Interviewer: The target is the reverse transcriptase RNase H-like domain-containing protein from Austropuccinia psidii MF-1, possibly just one domain of it: MTQERIKAYEKIRKDLTEAPLLLMPDWNIPFKLYIDACGDGLGAALHQVQIIDDKPTEGPVCYISRQFKPTEARYGASQMESLCLVWALKKLHYYLDGIFFEVITDCNSVKSLLSMKTPNRHMLRWQIAIQEYRGNMTIVHKAEKFTRMLMDLAGGH

The starting minibinder is: DEERFFRELKKINFTIFARYRDPETGKLSPYPGELSPEEAAKDPNVVAIAIIVQSDEDFKELVKVLKKYEEVFRDAFANKQVIIIYLE

Predicted complex (target, then binder):
């Protein structure tokens, strides 16, 4: 078992013991997808705002993470965040297909990916990969500390 | 449909961590052992679970089953917190 896997295991155990509220997904309401790419890898947290005790309450429903491949470790920060979005959409397809959702990111370059008119070949492939979600997806830039806190919970650092 | 839901879950490889309430003391602790989804759903002292999946195939299948049986899943775990974690 690698050191990174041991740390992820310890984080999950701690988070399960100390975490505030965890939610079961409700496929009748929109999702919020938080993405973050860090030095070690990619992470995403899928959230919803559900009505609990007559109050809108936000909580996580799913976490996904992976380490960068060797070739990906050489990407710039904006490329890493774009990769994170593409990866998260592919992995979370069965959650997100046919549902409206927001993507929350601390990186403005992700927002540019959807609107870029003259992408290089690399970015064009990513634009194509996310095309099926454009009708249901909104990208929102948020303060870094919200994203980082939620990625720490998912085992990203 | 509950029986079929749990039978479909058995076909998927994942690990379950659970938060357990001791019925005598009320103290919360990690569950000390192996749990199936059905055992976790039926134990009133299991208050939260994490379902941890490490392969792409198992993750996709898990989400498909949960979505297909959404109402059964919600009813079976109605008084519990549940989180799905995919560690690729």
């Amino acid at each position: 078992m690698t050191q990174e896997r041991i740390k992820a295991y310890e984080k999950i155990r701690k988070d399960l013991t100390e975490a505030p509220l965890l939610l079961m997904p409700d496929w009748n309401i929109p999702f919020k997808l938080y993405i973050d790419a860090c030095g070690d890898g990619l992470g995403a947290a899928l959230h919803q705002v559900q009505i609990i005790d007559d109050k809108p309450t936000e909580g996580p429903v799913c976490y996904i993470s992976r380490q960068f491949k060797p070739t990906e470790a050489r990407y710039g920060a904006s490329q890493m965040e774009s990769l994170c979005l593409v990866w998260a959409l592919k992995k979370l397809h069965y959650y997100l297909d046919g549902i409206f959702f927001e993507v929350i990111t601390d990186c403005n370059s992700v927002k540019s990916l959807l609107s870029m008119k003259t992408p290089n070949r690399h970015m064009l492939r990513w634009q194509i990969a996310i095309q099926e979600y454009r009708g249901n997806m909104t990208i929102v830039h948020k303060a870094e500390k919200f994203t980082r806190m939620l990625m720490d919970l998912a085992g990203g650092h | 449909d509950e029986e079929r839901f749990f039978r479909e879950l058995k076909k998927i490889n994942f690990t379950i961590f659970a938060r357990y309430r001791d019925p005598e003391t009320g103290k919360l602790s990690p569950y000390p052992g192996e749990l199936s989804p059905e055992e976790a759903a039926k134990d009133p002292n299991v208050v939260a679970i994490a379902i941890i999946v490490q392969s792409d195939e198992d993750f996709k299948e898990l989400v498909k089953v949960l979505k297909k049986y959404e109402e059964v899943f919600r009813d079976a775990f109605a008084n519990k917190q549940v989180i799905i974690i995919y560690l690729e």

Designer: Every structure and binding effect here is computed, not measured.

Interviewer: What is the predicted consequence of Q54->T in the binder?

Designer: Improvement. In this binder loop, glutamine only grazes the target's R5, whereas threonine rests against it. The shorter, branched side chain may fit there more snugly. This becomes the baseline.

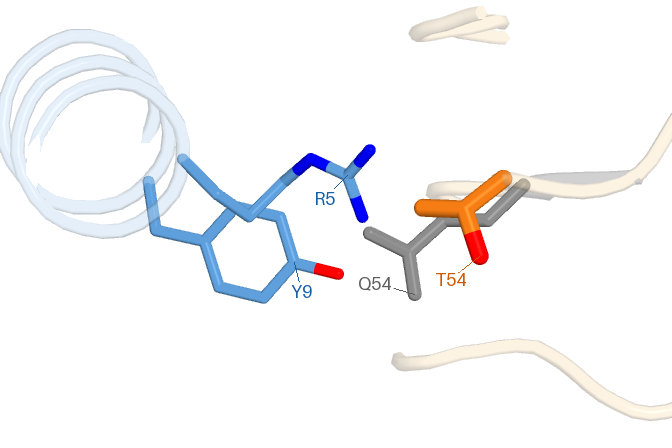
Q54->T near the target's R5 and Y9, with the old side chain gray, the new one orange and target residues blue. These views use one predicted model apiece and draw its polar contacts as dashes; a bond that most other predictions lack is treated as absent in the text.

Interviewer: Briefly, how is K67->R expected to affect binding?

Designer: It boosts it. From the binder's third helix, lysine lies against the target's W27 and hydrogen-bonds to the backbone of Y94. Arginine keeps both contacts and also bonds to the backbone of D97, probably because its broad tip offers more donors. It joins the baseline.

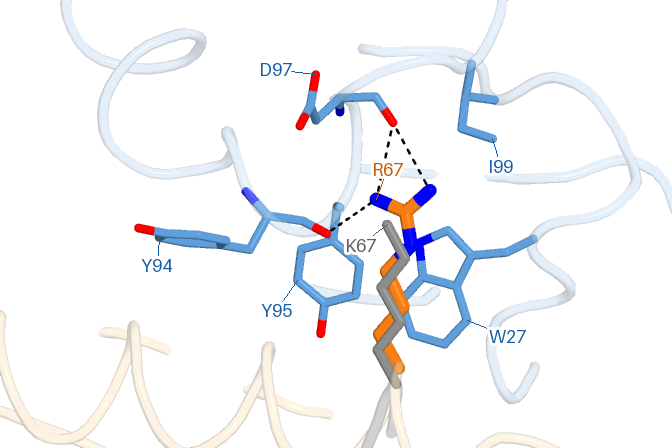
K67->R with the target's W27, Y94, Y95, D97 and I99.

Interviewer: Is V82->F likely to reinforce the interaction?

Designer: No, likely undermine it. Either residue, on the binder's fourth strand, touches the target's M24, and binder T15 gains contact with target Y9. The contacts don't explain the decline, though the ring may be too bulky. Valine stays.

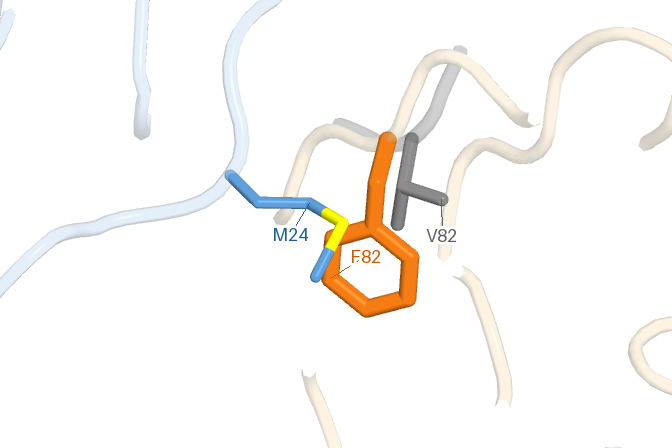
V82->F beside the target's M24.

Interviewer: Should E61->R bind worse than the baseline?

Designer: No, the prediction is about the same. Neither side chain at this third-helix position holds a lasting contact with the target, which probably explains why reversing the charge matters little. It isn't adopted.

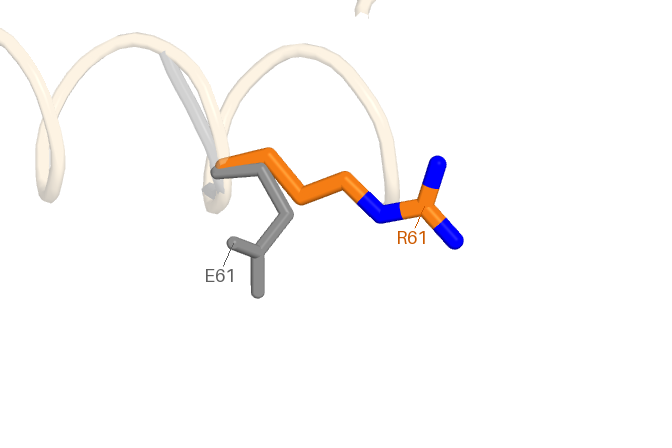
E61->R, with no target residue close enough to be drawn.

Interviewer: What is the predicted effect of K60->E?

Designer: None. Lysine, on the same helix, leans on the target's Y94. Glutamate does too and adds a hydrogen bond to it, without evident benefit. The baseline keeps lysine.

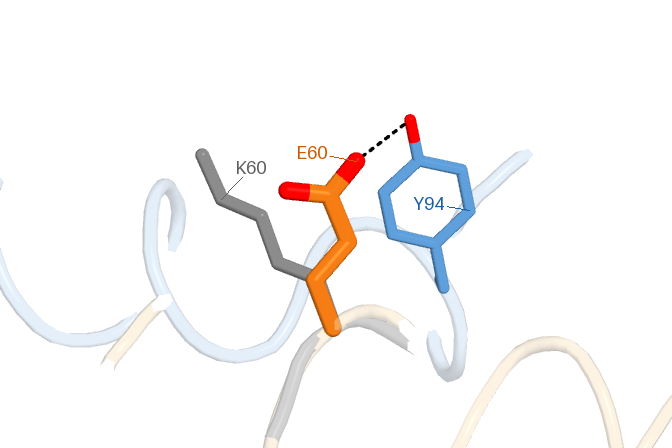
K60->E beside the target's Y94.

Interviewer: How does F73->V alter modelled binding?

Designer: It erodes it. This third-helix phenylalanine covers the target's M24 and P25, while valine reaches only M24. Binder F17, F59 and Q81 also lose contacts. The hydrophobic loop patch seems to need the larger side chain, so F73 stays.

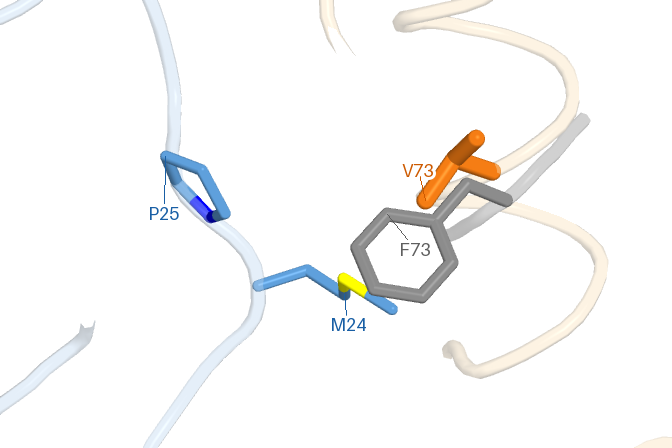
F73->V with the target's M24 and P25.

Interviewer: Is F17->L + A48->R likely to strengthen the interaction?

Designer: Yes, that is the prediction. On the binder's first strand, phenylalanine sits against the target's Y9, I12 and R13, which leucine only brushes. On the third strand, arginine keeps alanine's contact with target L16 and adds hydrogen bonds to the backbone of L16, A19 and P20. Binder R19 and Q81 also rearrange their contacts.

Arginine suits the exposed carbonyls where a target helix gives way to a loop, but the changes come together, so neither can take the credit. Both enter the baseline.

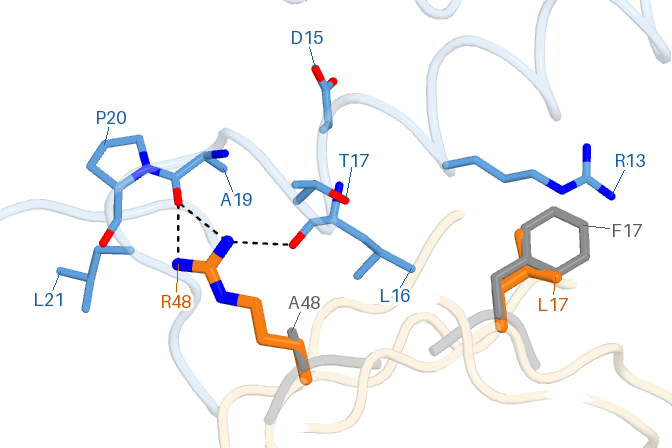
F17->L + A48->R with the target's R13, D15, L16, T17, A19, P20 and L21.

Interviewer: Would you expect E88->D to bind worse than the baseline?

Designer: No, about equally. The binder's last residue keeps its backbone pairing with target S65 and its salt bridge to K91. The shorter aspartate still touches R66, but loses the salt bridge to it and the hydrogen bond to W87. Those links appear dispensable, though glutamate is retained.

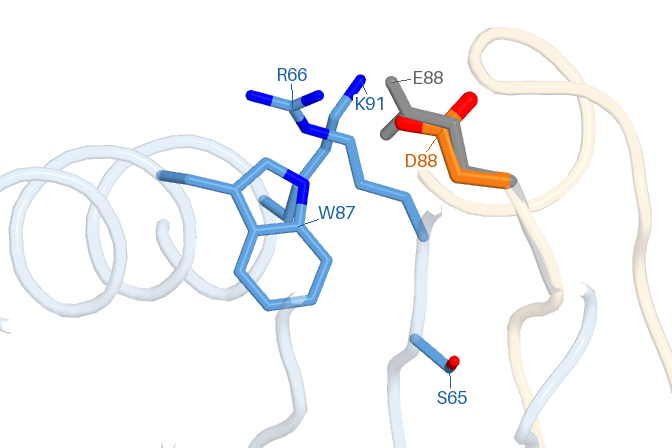
E88->D with the target's S65, R66, W87 and K91.

Interviewer: A verdict on the computed effect of R19->W?

Designer: None. On the binder's first strand, both residues lie along the target's R13 and L16 and hydrogen-bond to T17. Tryptophan adds packing against T17 but gives up arginine's bond to the R13 backbone, while binder R48 loses its bond to target P20. Gains and losses may cancel, and arginine stays.

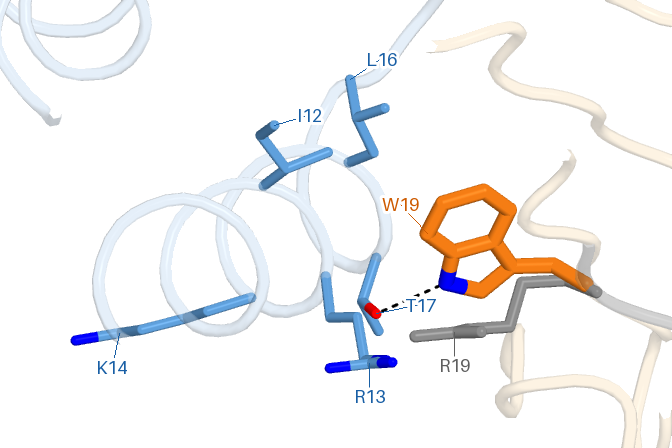
R19->W with the target's I12, R13, K14, L16 and T17.

Interviewer: What should K60->S do to binding?

Designer: Leave it as is, in the prediction. Even serine touches the target's Y94, and binder L87 picks up contact with target L153. With lysine, glutamate and serine faring alike, neither charge nor length seems important here. The baseline is unchanged.

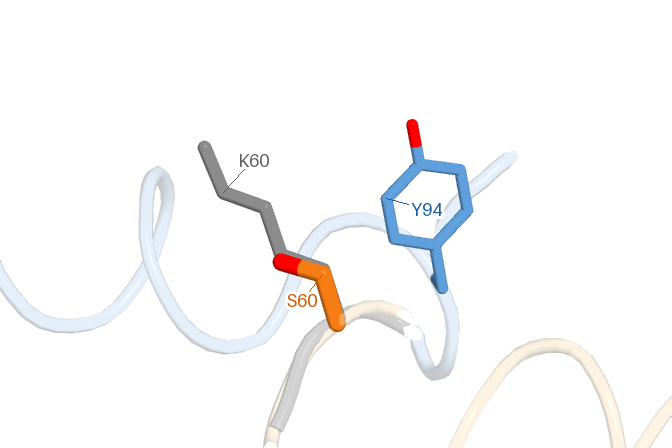
K60->S beside the target's Y94.

Interviewer: Is A50->K + R67->K likely to reinforce the interaction?

Designer: No, it is predicted to undermine it severely. Lysine 50, on the binder's third strand, touches the target's L16 as alanine does, but binder R19 and R48 lose their packing against L16, and R19 its bond to target R13. Lysine 67 forfeits the bond to the target's D97 backbone.

Undoing the earlier gain at 67 probably costs something, and a long, charged side chain at 50 may crowd its neighbors, but their shares can't be separated. Neither is kept.

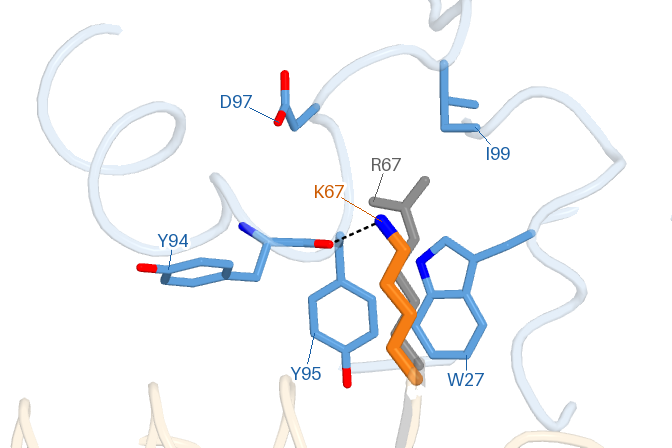
R67->K with the target's W27, Y94, Y95, D97 and I99.

Interviewer: Should Y86->L + L87->I bind worse than the baseline?

Designer: No, they are predicted to be comparable. Both positions are on the binder's fourth strand. Leucine 86 preserves tyrosine's backbone pairing with the target's Y63 and S65, and its contact with I64 and K91. Isoleucine 87 only skims the target's R5, A8 and Y9, where leucine sits firmly, and binder F59 and E88 shed some contacts. The preserved strand pairing may be what counts. The baseline stands.

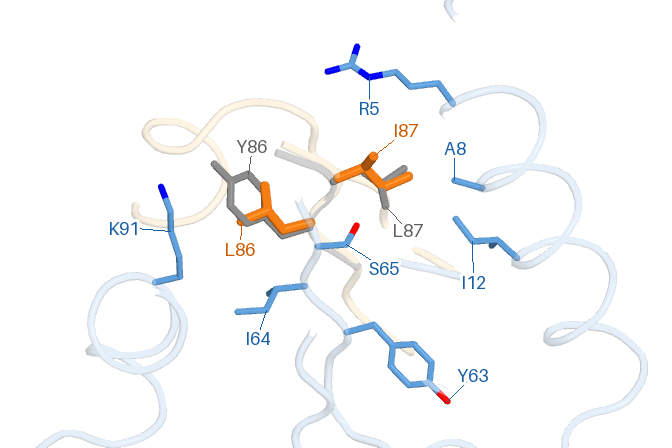
Y86->L + L87->I with the target's R5, A8, I12, Y63, I64, S65 and K91.

Interviewer: What is predicted for F59->Q?

Designer: Decline. From the third helix, phenylalanine nestles among the target's C62, I64, K91, L92 and Y95. Glutamine trades all that for a hydrogen bond to the K91 backbone, apparently poor compensation in a largely hydrophobic pocket. F59 stays.

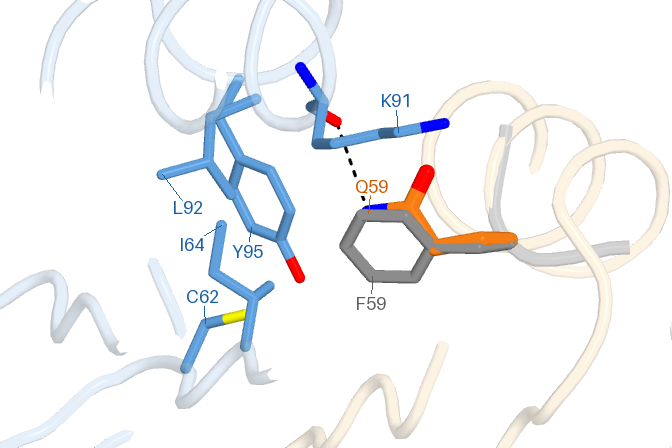
F59->Q with the target's C62, I64, K91, L92 and Y95.

Interviewer: How is E70->Q + Y86->F expected to affect binding?

Designer: It leaves it much the same. Glutamine, on the third helix, still touches the target's W27 and removes a like charge near D26, but loses the hydrogen bond to the W27 backbone. Those effects may offset each other. Phenylalanine 86 keeps tyrosine's contacts, suggesting the hydroxyl adds little. Neither is carried forward.

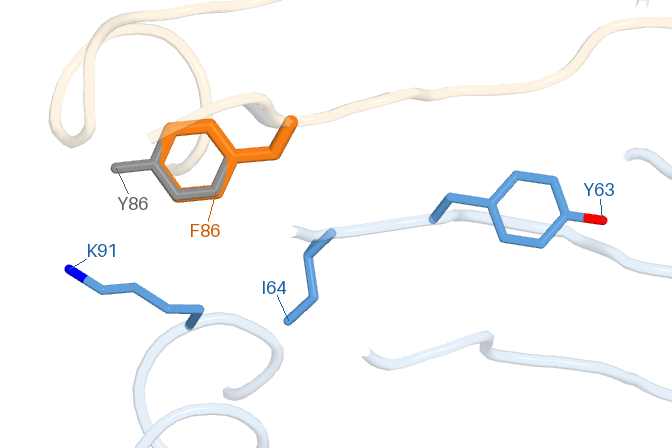
Y86->F with the target's Y63, I64 and K91.

Interviewer: Is Y86->L alone likely to reinforce the interaction?

Designer: No, likely leave it as is. The pairing with the target's Y63 and S65 persists, as does contact with I64 and K91. Binder F59 again loses touch with target K91 and Y95, and binder E88 its salt bridge to R66, so those losses don't require the change at 87. A ring seems optional at 86, but tyrosine remains.

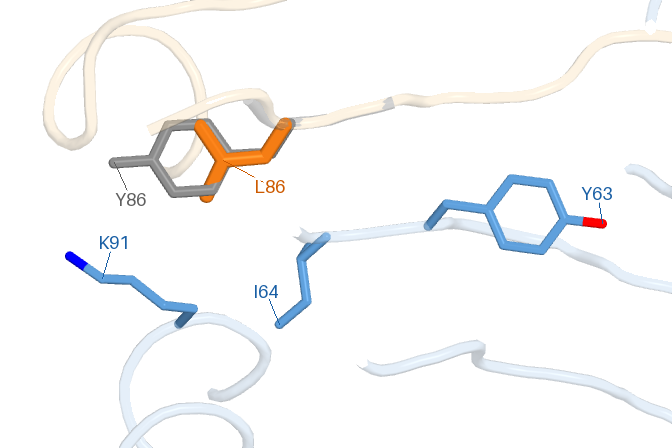
Y86->L with the target's Y63, I64 and K91.

Interviewer: Should D56->T bind worse than the baseline?

Designer: No, about the same in the model. Aspartate, on the third helix, forms a salt bridge with the target's K91. Threonine substitutes a hydrogen bond and stays in contact, so a neutral polar partner seems sufficient. Aspartate is kept.

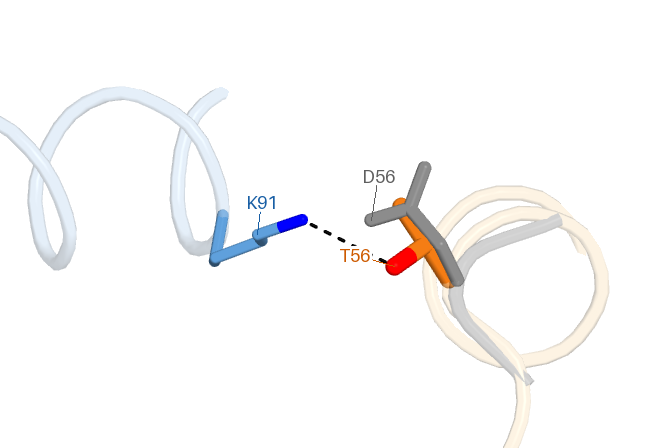
D56->T beside the target's K91.

Interviewer: Which design is best overall?

Designer: The one carrying Q54->T + K67->R + F17->L + A48->R. Its predicted binding is far better than the starting design's, and its interface is modelled with confidence: DEERFFRELKKINFTILARYRDPETGKLSPYPGELSPEEAAKDPNVVRIAIIVTSDEDFKELVKVLRKYEEVFRDAFANKQVIIIYLE

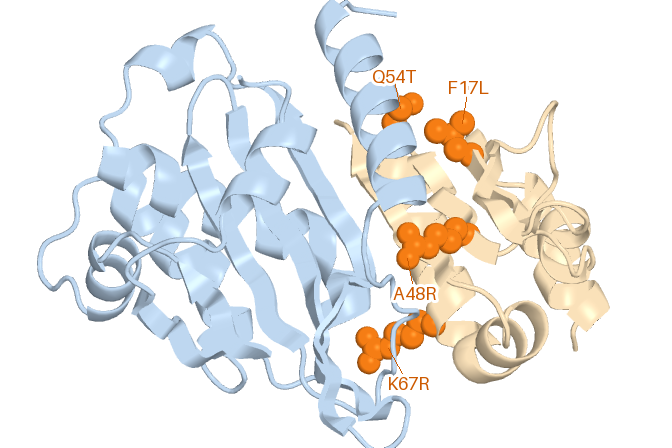
The final complex, with the target pale blue, the binder pale orange and side chains that differ from the start as orange spheres.

Interviewer: What does this target want from a binder?

Designer: The predictions favor a binder strand, here positions 84 to 88, paired with the target's backbone at V61, Y63 and S65, and supported by hydrophobic side chains. They favor phenylalanine at 59 for the pocket around target I64, L92 and Y95, phenylalanine at 73 over M24 and P25, and the smaller valine at 82.

They also favor arginine at 67 for the target's backbone at Y94 and D97, threonine at 54 against R5, and arginine at 48 for the backbone at L16, A19 and P20, though that is seen only alongside leucine at 17.

Binder positions 19, 56, 60, 61 and 88 tolerate the changes tried, and 86 accepts tyrosine, phenylalanine or leucine. The things to avoid are polar glutamine at 59, shrinking 73 to valine, a bulky ring at 82, and especially lysines at 50 and 67 together.